# Tuning an antibody against a GYD domain-containing protein

The target was a GYD domain-containing protein from Rhodospirillales.

Target sequence: MRYILLGKLDPEWAGRQRERVSAAREKAKELGIEIQAVYYTHGPYDFIALISASDPYVVEAFALWYLKKKFGRIEASPALDESAMADAVDRI

Starting antibody Fv, numbered sequentially along each chain: VH: QVQLQQSGPELEKPGASVKISCKASGYTFTDHAMNWVKQSHGKSLEWIGLILIELDFTSYNQKFRGKATLTVDKSSSTAYMDLLSLTSEDSAVYFCARVGTGETALAYWGSGTPVTVSS VL: DIELTQSPAIMSASPGEKVTMTCSASSSVQFFHWYQQKSGTSPKRWIYDASKLASGVPGRFSGSGSGNSYSLTISSVEAEDDATYYCQQGSGLPFTFGSGTKVEIK

A model of the two together, with the target as the first chain:
């Protein structure tokens, strides 16, 4: 299952970007989360990540861990490609 | 140096429950998830699940839901696995294991706890 | 679940021979590992991230592959290599293992 992560970074980590990213990638690996892409943005969010995970509760655990480490906050949404979205529409 | 010390062999009757312990030392216990792995005689390894200790969050292989329960005692740096409603299919060696830092490979393994369920 | 198919199940080799075993995944994986297990012992991390040797692993071992096809090669087997080797994917839960390749040294 793919997810889009929308993140806001805690300012306390502005000078420690490399450390924060390393810790987050290690935790994702430990939880069987594959990171497909990460983009840094200048808007309501500071980054957008595309990830794959087999269990939505694992994604929530990662987001809570991220918050507990005070790296920031993550909102996670399931991501459907066009064919999956077409399937969902056909069921109504 | 990371060490995982497991409880000793268990011999049980069908229908019983067993609790296996895994005491960790040589690292900060709450910094890493604890994984559990089953190895049946003549069979491959099966991942049972993990517990993310810092959050007390568990993820189970669906095959083991309702069979295994993972818990921890942070004060003693000990992870536990309960096996419920034992059958002969549960006879195996059970390992606790931890991934290496920055890896997905299980770098540290306990010595294993044999469980034998008599027929 | 991602299924791993290991081949061969058993192989025999004489000291000095080159041996290769394979592991196929049912879908592409990003993280792939090998373990060595000798009878009566716990598995040992042997090769991680497809090709990186764990500490203490002799240089005669190598790993290769990507996506859904991986291999472990011993360039010149020695008696101490008598063991069972398991592949494992770390890309999705549940983590899954191959059924093992038993290497018997004559």
């Amino acid at each position: 299952m793919r997810y889009i992560l929308l993140g806001k970074l805690d300012p306390e980590w502005a000078g420690r970007q490399r450390e924060r990213v390393s810790a987050a990638r290690e935790k994702a690996k430990e939880l069987g989360i594959e990171i497909q892409a990460v983009y840094y943005t200048h808007g309501p969010y500071d980054f957008i990540a595309l990830i794959s995970a087999s269990d939505p509760y694992v994604v929530e655990a990662f987001a809570l861990w991220y918050l507990k480490k005070k790296f920031g906050r993550i909102e996670a949404s399931p991501a459907l490609d066009e064919s999956a979205m077409a399937d969902a529409v056909d069921r109504i | 140096q990371v060490q995982l010390q497991q409880s000793g062999p268990e011999l049980e009757k069908p229908g019983a429950s067993v609790k296996i312990s895994c005491k960790a030392s040589g690292y900060t216990f709450t910094d890493h998830a604890m994984n559990w792995v089953k190895q049946s005689h003549g069979k491959s390894l099966e991942w049972i699940g993990l517990i993310l200790i810092e959050l007390d969050f568990t993820s189970y292989n669906q095959k083991f839901r309702g069979k295994a329960t993972l818990t921890v005692d942070k004060s003693s740096s000990t992870a536990y696995m309960d096996l419920l409603s034992l059958t002969s299919e549960d006879s195996a060696v059970y390992f606790c294991a931890r991934v290496g830092t920055g890896e997905t490979a299980l770098a540290y393994w306990g010595s294993g706890t044999p469980v034998t369920v008599s027929s | 679940d991602i299924e791993l198919t290991q081949s061969p199940a058993i192989m025999s080799a004489s000291p000095g021979e080159k041996v290769t075993m394979t592991c196929s995944a049912s879908s592409s994986v990003q993280f792939f590992h090998w373990y060595q297990q000798k009878s009566g012992t716990s598995p040992k991390r042997w090769i991680y991230d497809a090709s990186k040797l764990a500490s203490g692993v002799p240089g005669r071992f190598s790993g290769s592959g990507s996506g859904n096809s991986y291999s472990l090669t011993i360039s010149s087997v020695e008696a101490e290599d008598d063991a069972t080797y398991y592949c494992q994917q770390g890309s999705g839960l549940p983590f899954t293992f191959g059924s093992g390749t038993k290497v018997e040294i004559k």

All structures and binding outcomes here were computed, not measured.

## Around the target's Lys27 to Glu34 stretch

In the first round, the heavy-chain L50M variant behaved in the model as a severely compromised binder. Leu50, in CDR-H2, had only grazed the target's Glu30 and Leu31, and with methionine there the antibody could not be placed reliably. A longer, more flexible chain may have disturbed nearby packing, but such light contacts did not explain so large a loss. The starting design remained the template, the best design so far on which each round was built.

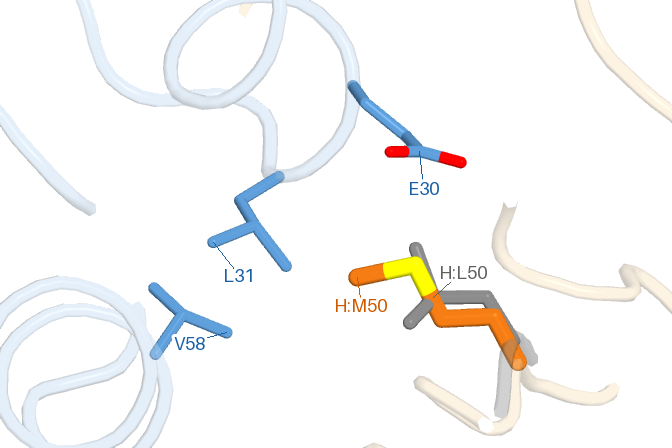
Heavy-chain L50M near target Glu30, Leu31 and Val58, with the old side chain in gray, the new one in orange and target residues in blue. Dashes in these pictures mark polar contacts in a single prediction; the text goes by what most predictions agree on, which may be fewer bonds.

Round two paired light-chain S91N and F95S, and the variant was predicted to bind far less strongly than the template. In CDR-L3, Ser91 had hydrogen-bonded to the target's Glu34, while Phe95 lay against its Gly32. No dependable structure emerged for the new complex. Enlarging the serine or removing the ring could each have spoiled the fit.

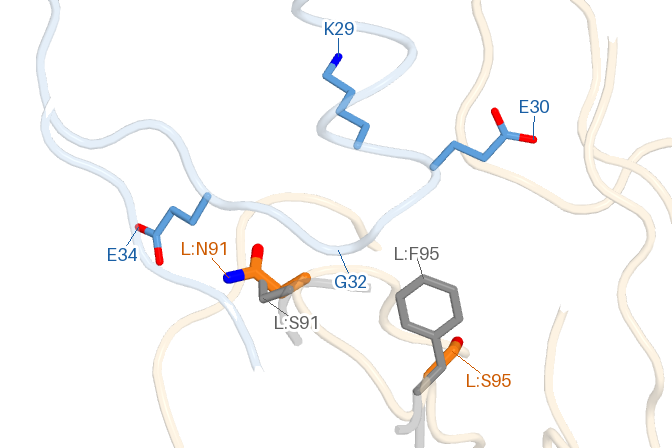
Light-chain S91N and F95S beside target Lys29, Glu30, Gly32 and Glu34.

Heavy-chain D31G with E54T was expected to strongly disfavor complex formation. Asp31 in CDR-H1 had made a backbone hydrogen bond to target Lys27. Glu54 in CDR-H2 had held target Lys68 through packing, a backbone hydrogen bond and a salt bridge. Short, neutral threonine could not supply that charge pair, and glycine may have loosened CDR-H1, although the variant's pose was too uncertain to check either idea.

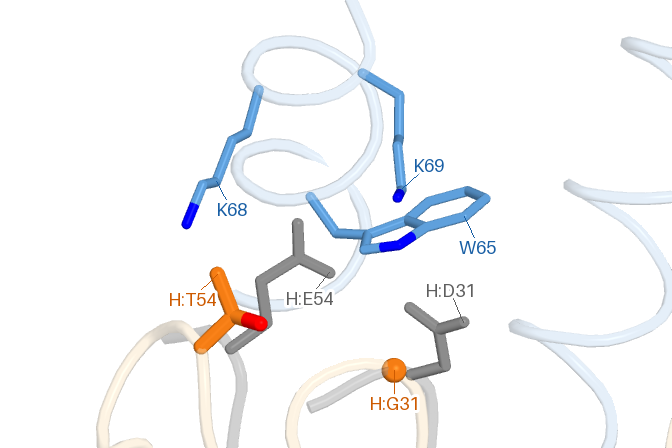
Heavy-chain E54T and D31G, overlaid on the template's pose, with target Trp65, Lys68 and Lys69.

For light-chain Q30V plus S91R, the computed call was far worse. Both original residues had rested against target Glu34, with Gln30 in CDR-L1 bonding to it through the backbone and Ser91 through its hydroxyl. Arginine can pair with glutamate, but it needs much more room than serine. The model found no convincing arrangement, and the valine's share of the loss remained unknown.

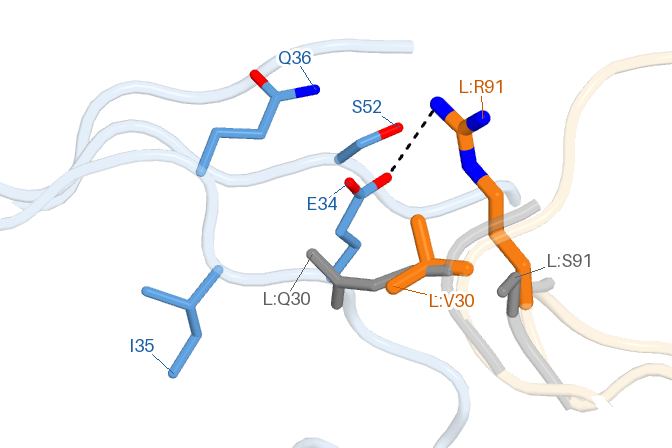
Light-chain S91R and Q30V near target Glu34, Ile35, Gln36 and Ser52.

With light-chain V29P and L93V in place, the binder was predicted to underperform the template by a wide margin. Val29 had only brushed target Glu34, whereas Leu93 had nestled against target Leu31 and Gly32 and made a backbone hydrogen bond to Ser54. The new contacts could not be established. Proline may have distorted CDR-L1, or the shorter valine may have fallen short of the surface that leucine covered.

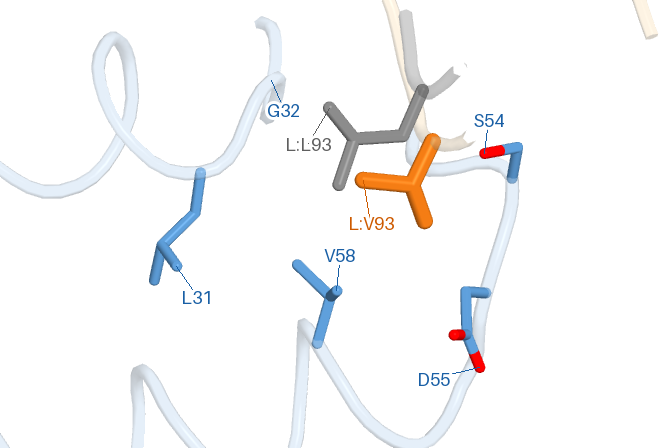
Light-chain L93V among target Leu31, Gly32, Ser54, Asp55 and Val58.

The modelled interaction between the target and the light-chain S91Q and F95Y variant suffered, though less severely than in the preceding rounds. Glutamine lengthened the side chain facing target Glu34, and tyrosine added a hydroxyl to the ring beside target Gly32. Keeping a ring might have softened the loss relative to round two, but position 91 also differed and the binding geometry was unresolved.

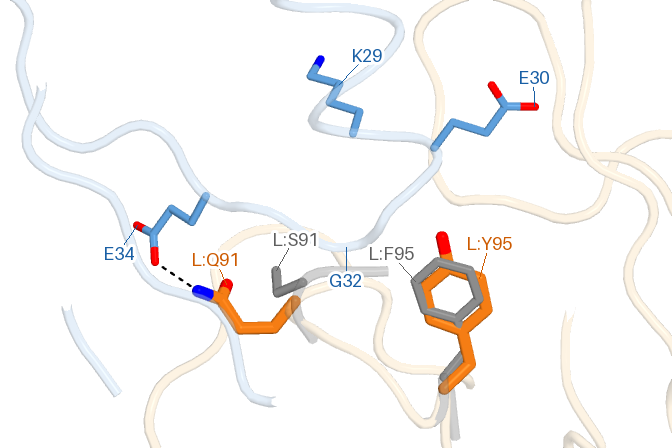
Light-chain S91Q and F95Y with target Lys29, Glu30, Gly32 and Glu34.

## CDR-H1 and the CDR3 loops

In round seven, heavy-chain D31A behaved as a much poorer binder in the prediction, with no trustworthy pose. Asp31 had bonded to target Lys27 through its backbone, which alanine also has, so that contact did not account for the result. The aspartate may have helped shape the loop or offered a favorable charge near the target's lysines.

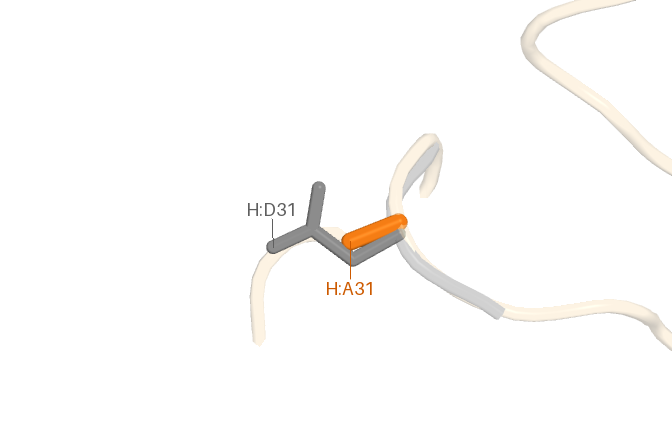
Heavy-chain D31A overlaid on the template's pose, with no target residue close enough to be drawn.

The variant combining heavy-chain V99E and light-chain L93Q was computed to bind much more weakly than the template. Val99 in CDR-H3 had sat against target Glu30, and Leu93 against target Leu31 and Gly32. The variant did not settle into a clear position. Glutamate plausibly brought like charges together, while glutamine put a polar amide at a hydrophobic contact, and either could have been costly.

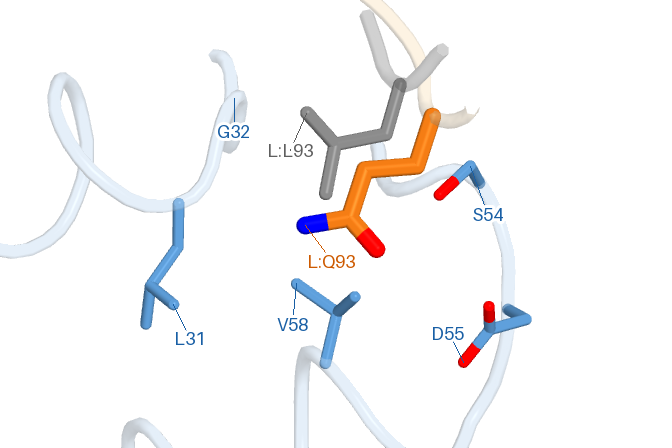
Light-chain L93Q near target Leu31, Gly32, Ser54, Asp55 and Val58.

Heavy-chain A33N together with light-chain G92L likely favored complex formation, according to the model. Ala33 in CDR-H1 had touched target Glu30 and bonded to it through the binder's backbone. Asn33 kept the packing and used its amide to hydrogen-bond to target Lys27 and the backbone of Glu30. In CDR-L3, Gly92 had scarcely reached target Gly32, whereas Leu92 filled space against Glu34 and Ala53.

Elsewhere in the heavy chain, Glu54 gained a hydrogen bond to target Trp65, Asp31 lost its bond to target Lys27, and Leu55 lost contact with target Ala61. Both substitutions added interactions, so neither could take sole credit. The pair was carried forward as the new template.

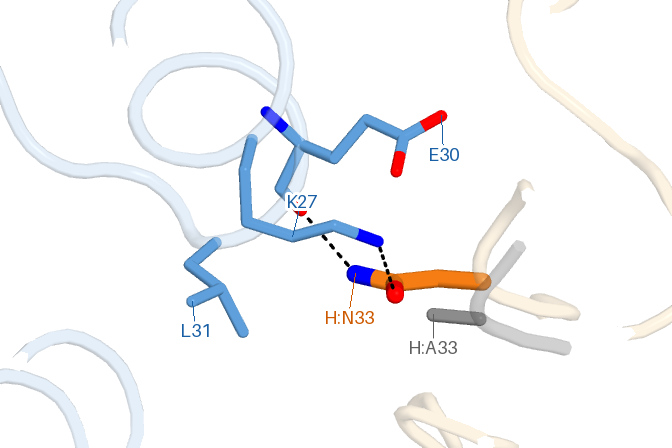
Heavy-chain A33N beside target Lys27, Glu30 and Leu31.

For heavy-chain D31Y, the predicted call was far worse than this new template. Asp31 by then made only glancing contact with target Lys27 and Glu30, yet a bulky tyrosine left the complex poorly defined. Since small alanine had also fared badly, the aspartate itself seemed to matter in a way its direct contacts did not reveal.

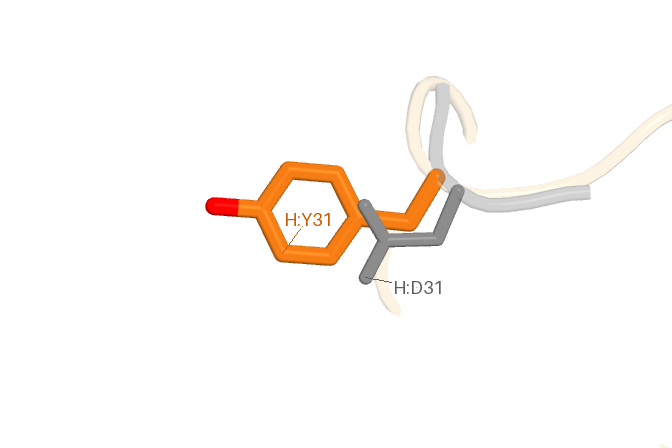
Heavy-chain D31Y superimposed on the template's pose, with no target residue near enough to show.

With light-chain L92K and F95Y in place, the binder fell far below the template in the model and had no well-defined pose. Lysine put a charge where Leu92 had fitted against target Glu34 and Ala53, and any attraction to the glutamate was apparently not enough. Tyrosine, replacing the phenylalanine beside target Gly32, had now appeared in two unfavorable pairs, but its own effect was never isolated.

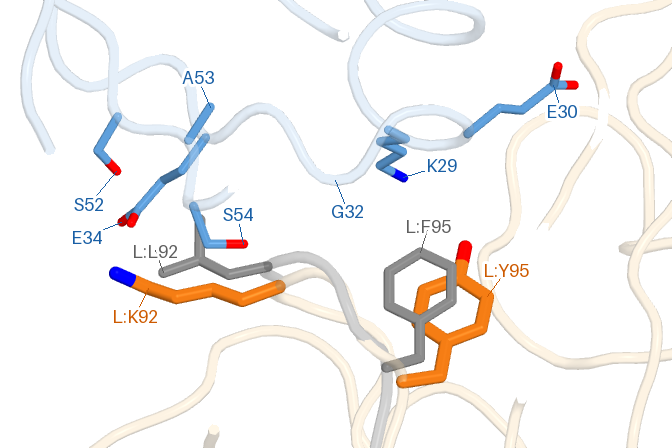
Light-chain L92K and F95Y with surrounding target residues, including Gly32, Glu34 and Ala53.

## CDR-H2 and CDR-H3 against the helices

In round twelve, heavy-chain F57L was combined with light-chain L92G, and the predicted interaction suffered greatly. Phe57 in CDR-H2 had covered a hydrophobic helix patch formed by target Tyr57, Val58 and Ala61. Leucine kept the nonpolar character but lacked the broad, flat ring, while the return to glycine removed the side chain facing target Glu34 and Ala53. Lost packing at either site was a reasonable explanation, though there was no reliable structure to support it.

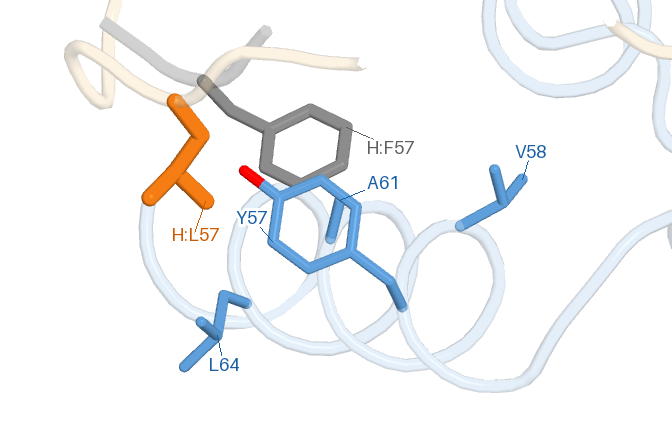
Heavy-chain F57L facing target Tyr57, Val58, Ala61 and Leu64.

The heavy-chain T104S variant behaved as an improved binder in the prediction and became the template. This CDR-H3 position leaned against target Lys29 both before and after losing its methyl group. The new contact lay elsewhere, between heavy-chain Leu50 and target Leu31. The smaller side chain may have let the surfaces settle together, but the local contacts gave no clear reason for the gain.

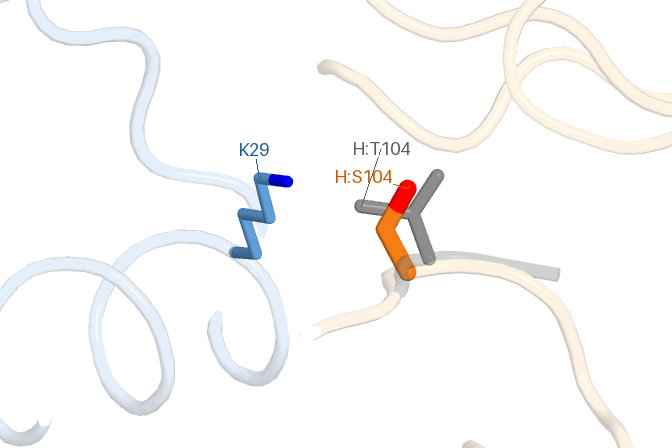
Heavy-chain T104S next to target Lys29.

## CDR-L3 and CDR-H3 at the helix end

With light-chain F95R, the antibody was predicted to bind more strongly than the template. Phe95 had rested on target Gly32, whereas Arg95 hydrogen-bonded to the backbone of target Lys29. Backbone carbonyls near the end of a helix often have spare capacity for hydrogen bonds, which may explain why a long, positively charged donor suited this site. The recent contact between heavy-chain Leu50 and target Leu31 disappeared, but the net gain carried Arg95 into the template.

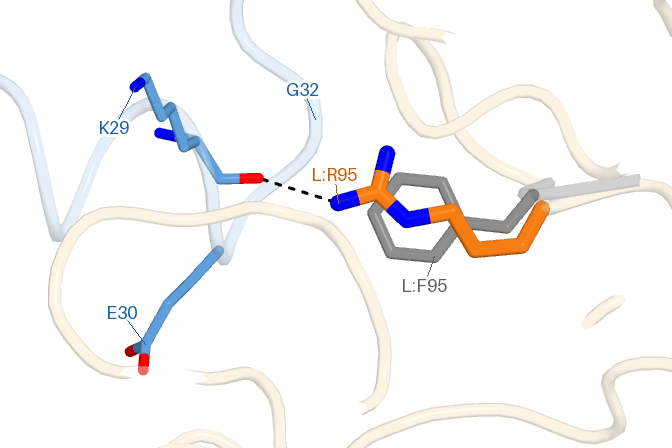
Light-chain F95R beside target Lys29, Glu30 and Gly32.

Heavy-chain V99S was expected to disfavor complex formation. Val99 had pressed against target Glu30, while the smaller, polar serine made no lasting contact. Other heavy-chain hydrogen bonds went too: His32 to target Glu30, Asn33 to that residue's backbone, and the Gly102 backbone to target Glu26. Light-chain Arg95 gained a bond to the target's Glu30 backbone without making up the difference. Valine probably helped hold the surrounding polar network in position, and it stayed.

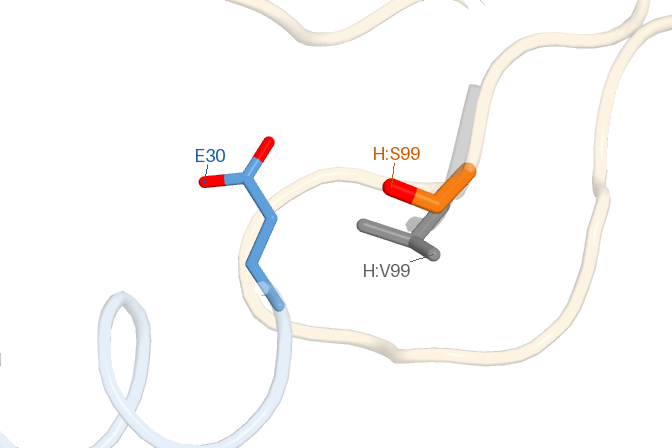
Heavy-chain V99S next to target Glu30.

For light-chain L93D, the model's call was far worse. Aspartate kept the backbone hydrogen bond to target Ser54, but gave up leucine's packing against Leu31 and Gly32 and sat close to the target's negatively charged Asp55. Heavy-chain Asn33 also lost its hold on target Glu30, as did heavy-chain Leu52 on target Leu31. New contacts, including a salt bridge from heavy-chain Glu103 to target Lys29, did not compensate. Charge repulsion and lost hydrophobic cover were the likely causes.

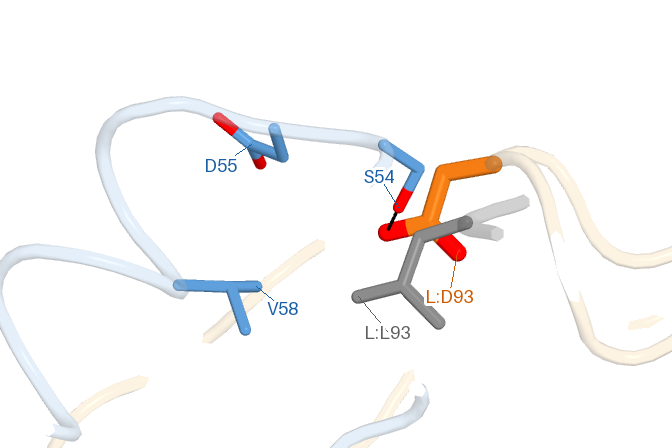
Light-chain L93D near target Ser54, Asp55 and Val58, with the template overlaid on the variant's pose.

With light-chain S91I in place, the binder underperformed the template in the prediction. Isoleucine touched a broader surface, spanning target Lys29, Gly32, Ile33 and Glu34, but could not make serine's hydrogen bond to Glu34. Light-chain Gln30 also lost its bonds to target Glu34 and the Ile35 backbone, and light-chain Leu92 lost contact with that glutamate. The extra packing seemed to be worth less than the polar arrangement it displaced, and Ser91 was retained.

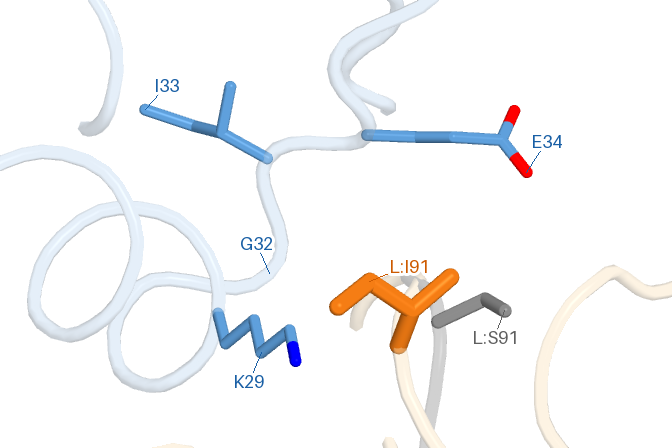
Light-chain S91I among target Lys29, Gly32, Ile33 and Glu34.

## The whole interface

The best design came from round fourteen and carried heavy-chain A33N and T104S with light-chain G92L and F95R. Its predicted binding was far better than that of the starting antibody, and its interface was modelled with moderate confidence.

Final sequence: VH: QVQLQQSGPELEKPGASVKISCKASGYTFTDHNMNWVKQSHGKSLEWIGLILIELDFTSYNQKFRGKATLTVDKSSSTAYMDLLSLTSEDSAVYFCARVGTGESALAYWGSGTPVTVSS VL: DIELTQSPAIMSASPGEKVTMTCSASSSVQFFHWYQQKSGTSPKRWIYDASKLASGVPGRFSGSGSGNSYSLTISSVEAEDDATYYCQQGSLLPRTFGSGTKVEIK

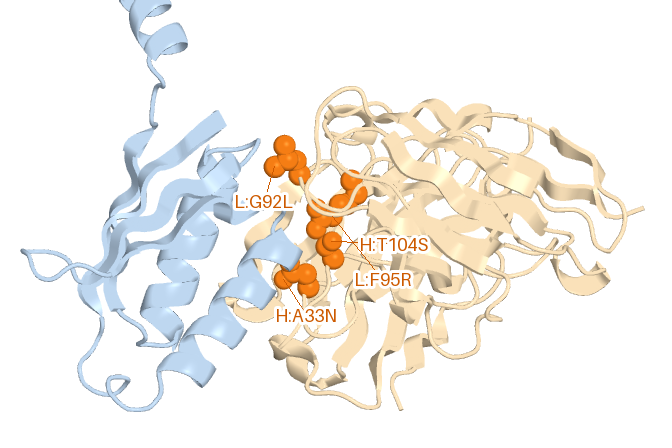
The final complex, with the target in pale blue, the binder in pale orange and side chains that differ from the start as orange spheres.

Around the target's Lys27 to Glu30, the predictions favored hydrogen-bonding side chains, including ones able to reach the backbone. Heavy-chain His32 and Asn33 and light-chain Arg95 filled that role, supported by nonpolar heavy-chain Val99, and serine was preferred to threonine at heavy-chain 104. At target Glu34, the favored arrangement combined small, polar light-chain Ser91 with Gln30 and Leu92, although the gain from Leu92 was never separated from that of heavy-chain Asn33.

Hydrophobic side chains covered much of the rest. Light-chain Leu93 and heavy-chain Leu52 met target Leu31, while heavy-chain Leu55 and Phe57 lay along the target helix from Tyr57 to Trp65. Farther along that helix, heavy-chain Glu54 supplied a negative charge beside target Lys68 and Lys69, forming its salt bridge with Lys69 in the final model.

The predictions argued against placing an acid at light-chain 93 near target Asp55, enlarging light-chain Ser91 or trading heavy-chain Val99 for serine. They also favored keeping heavy-chain Asp31 and Leu50, where every substitution tried was costly even though both residues made little contact with the target.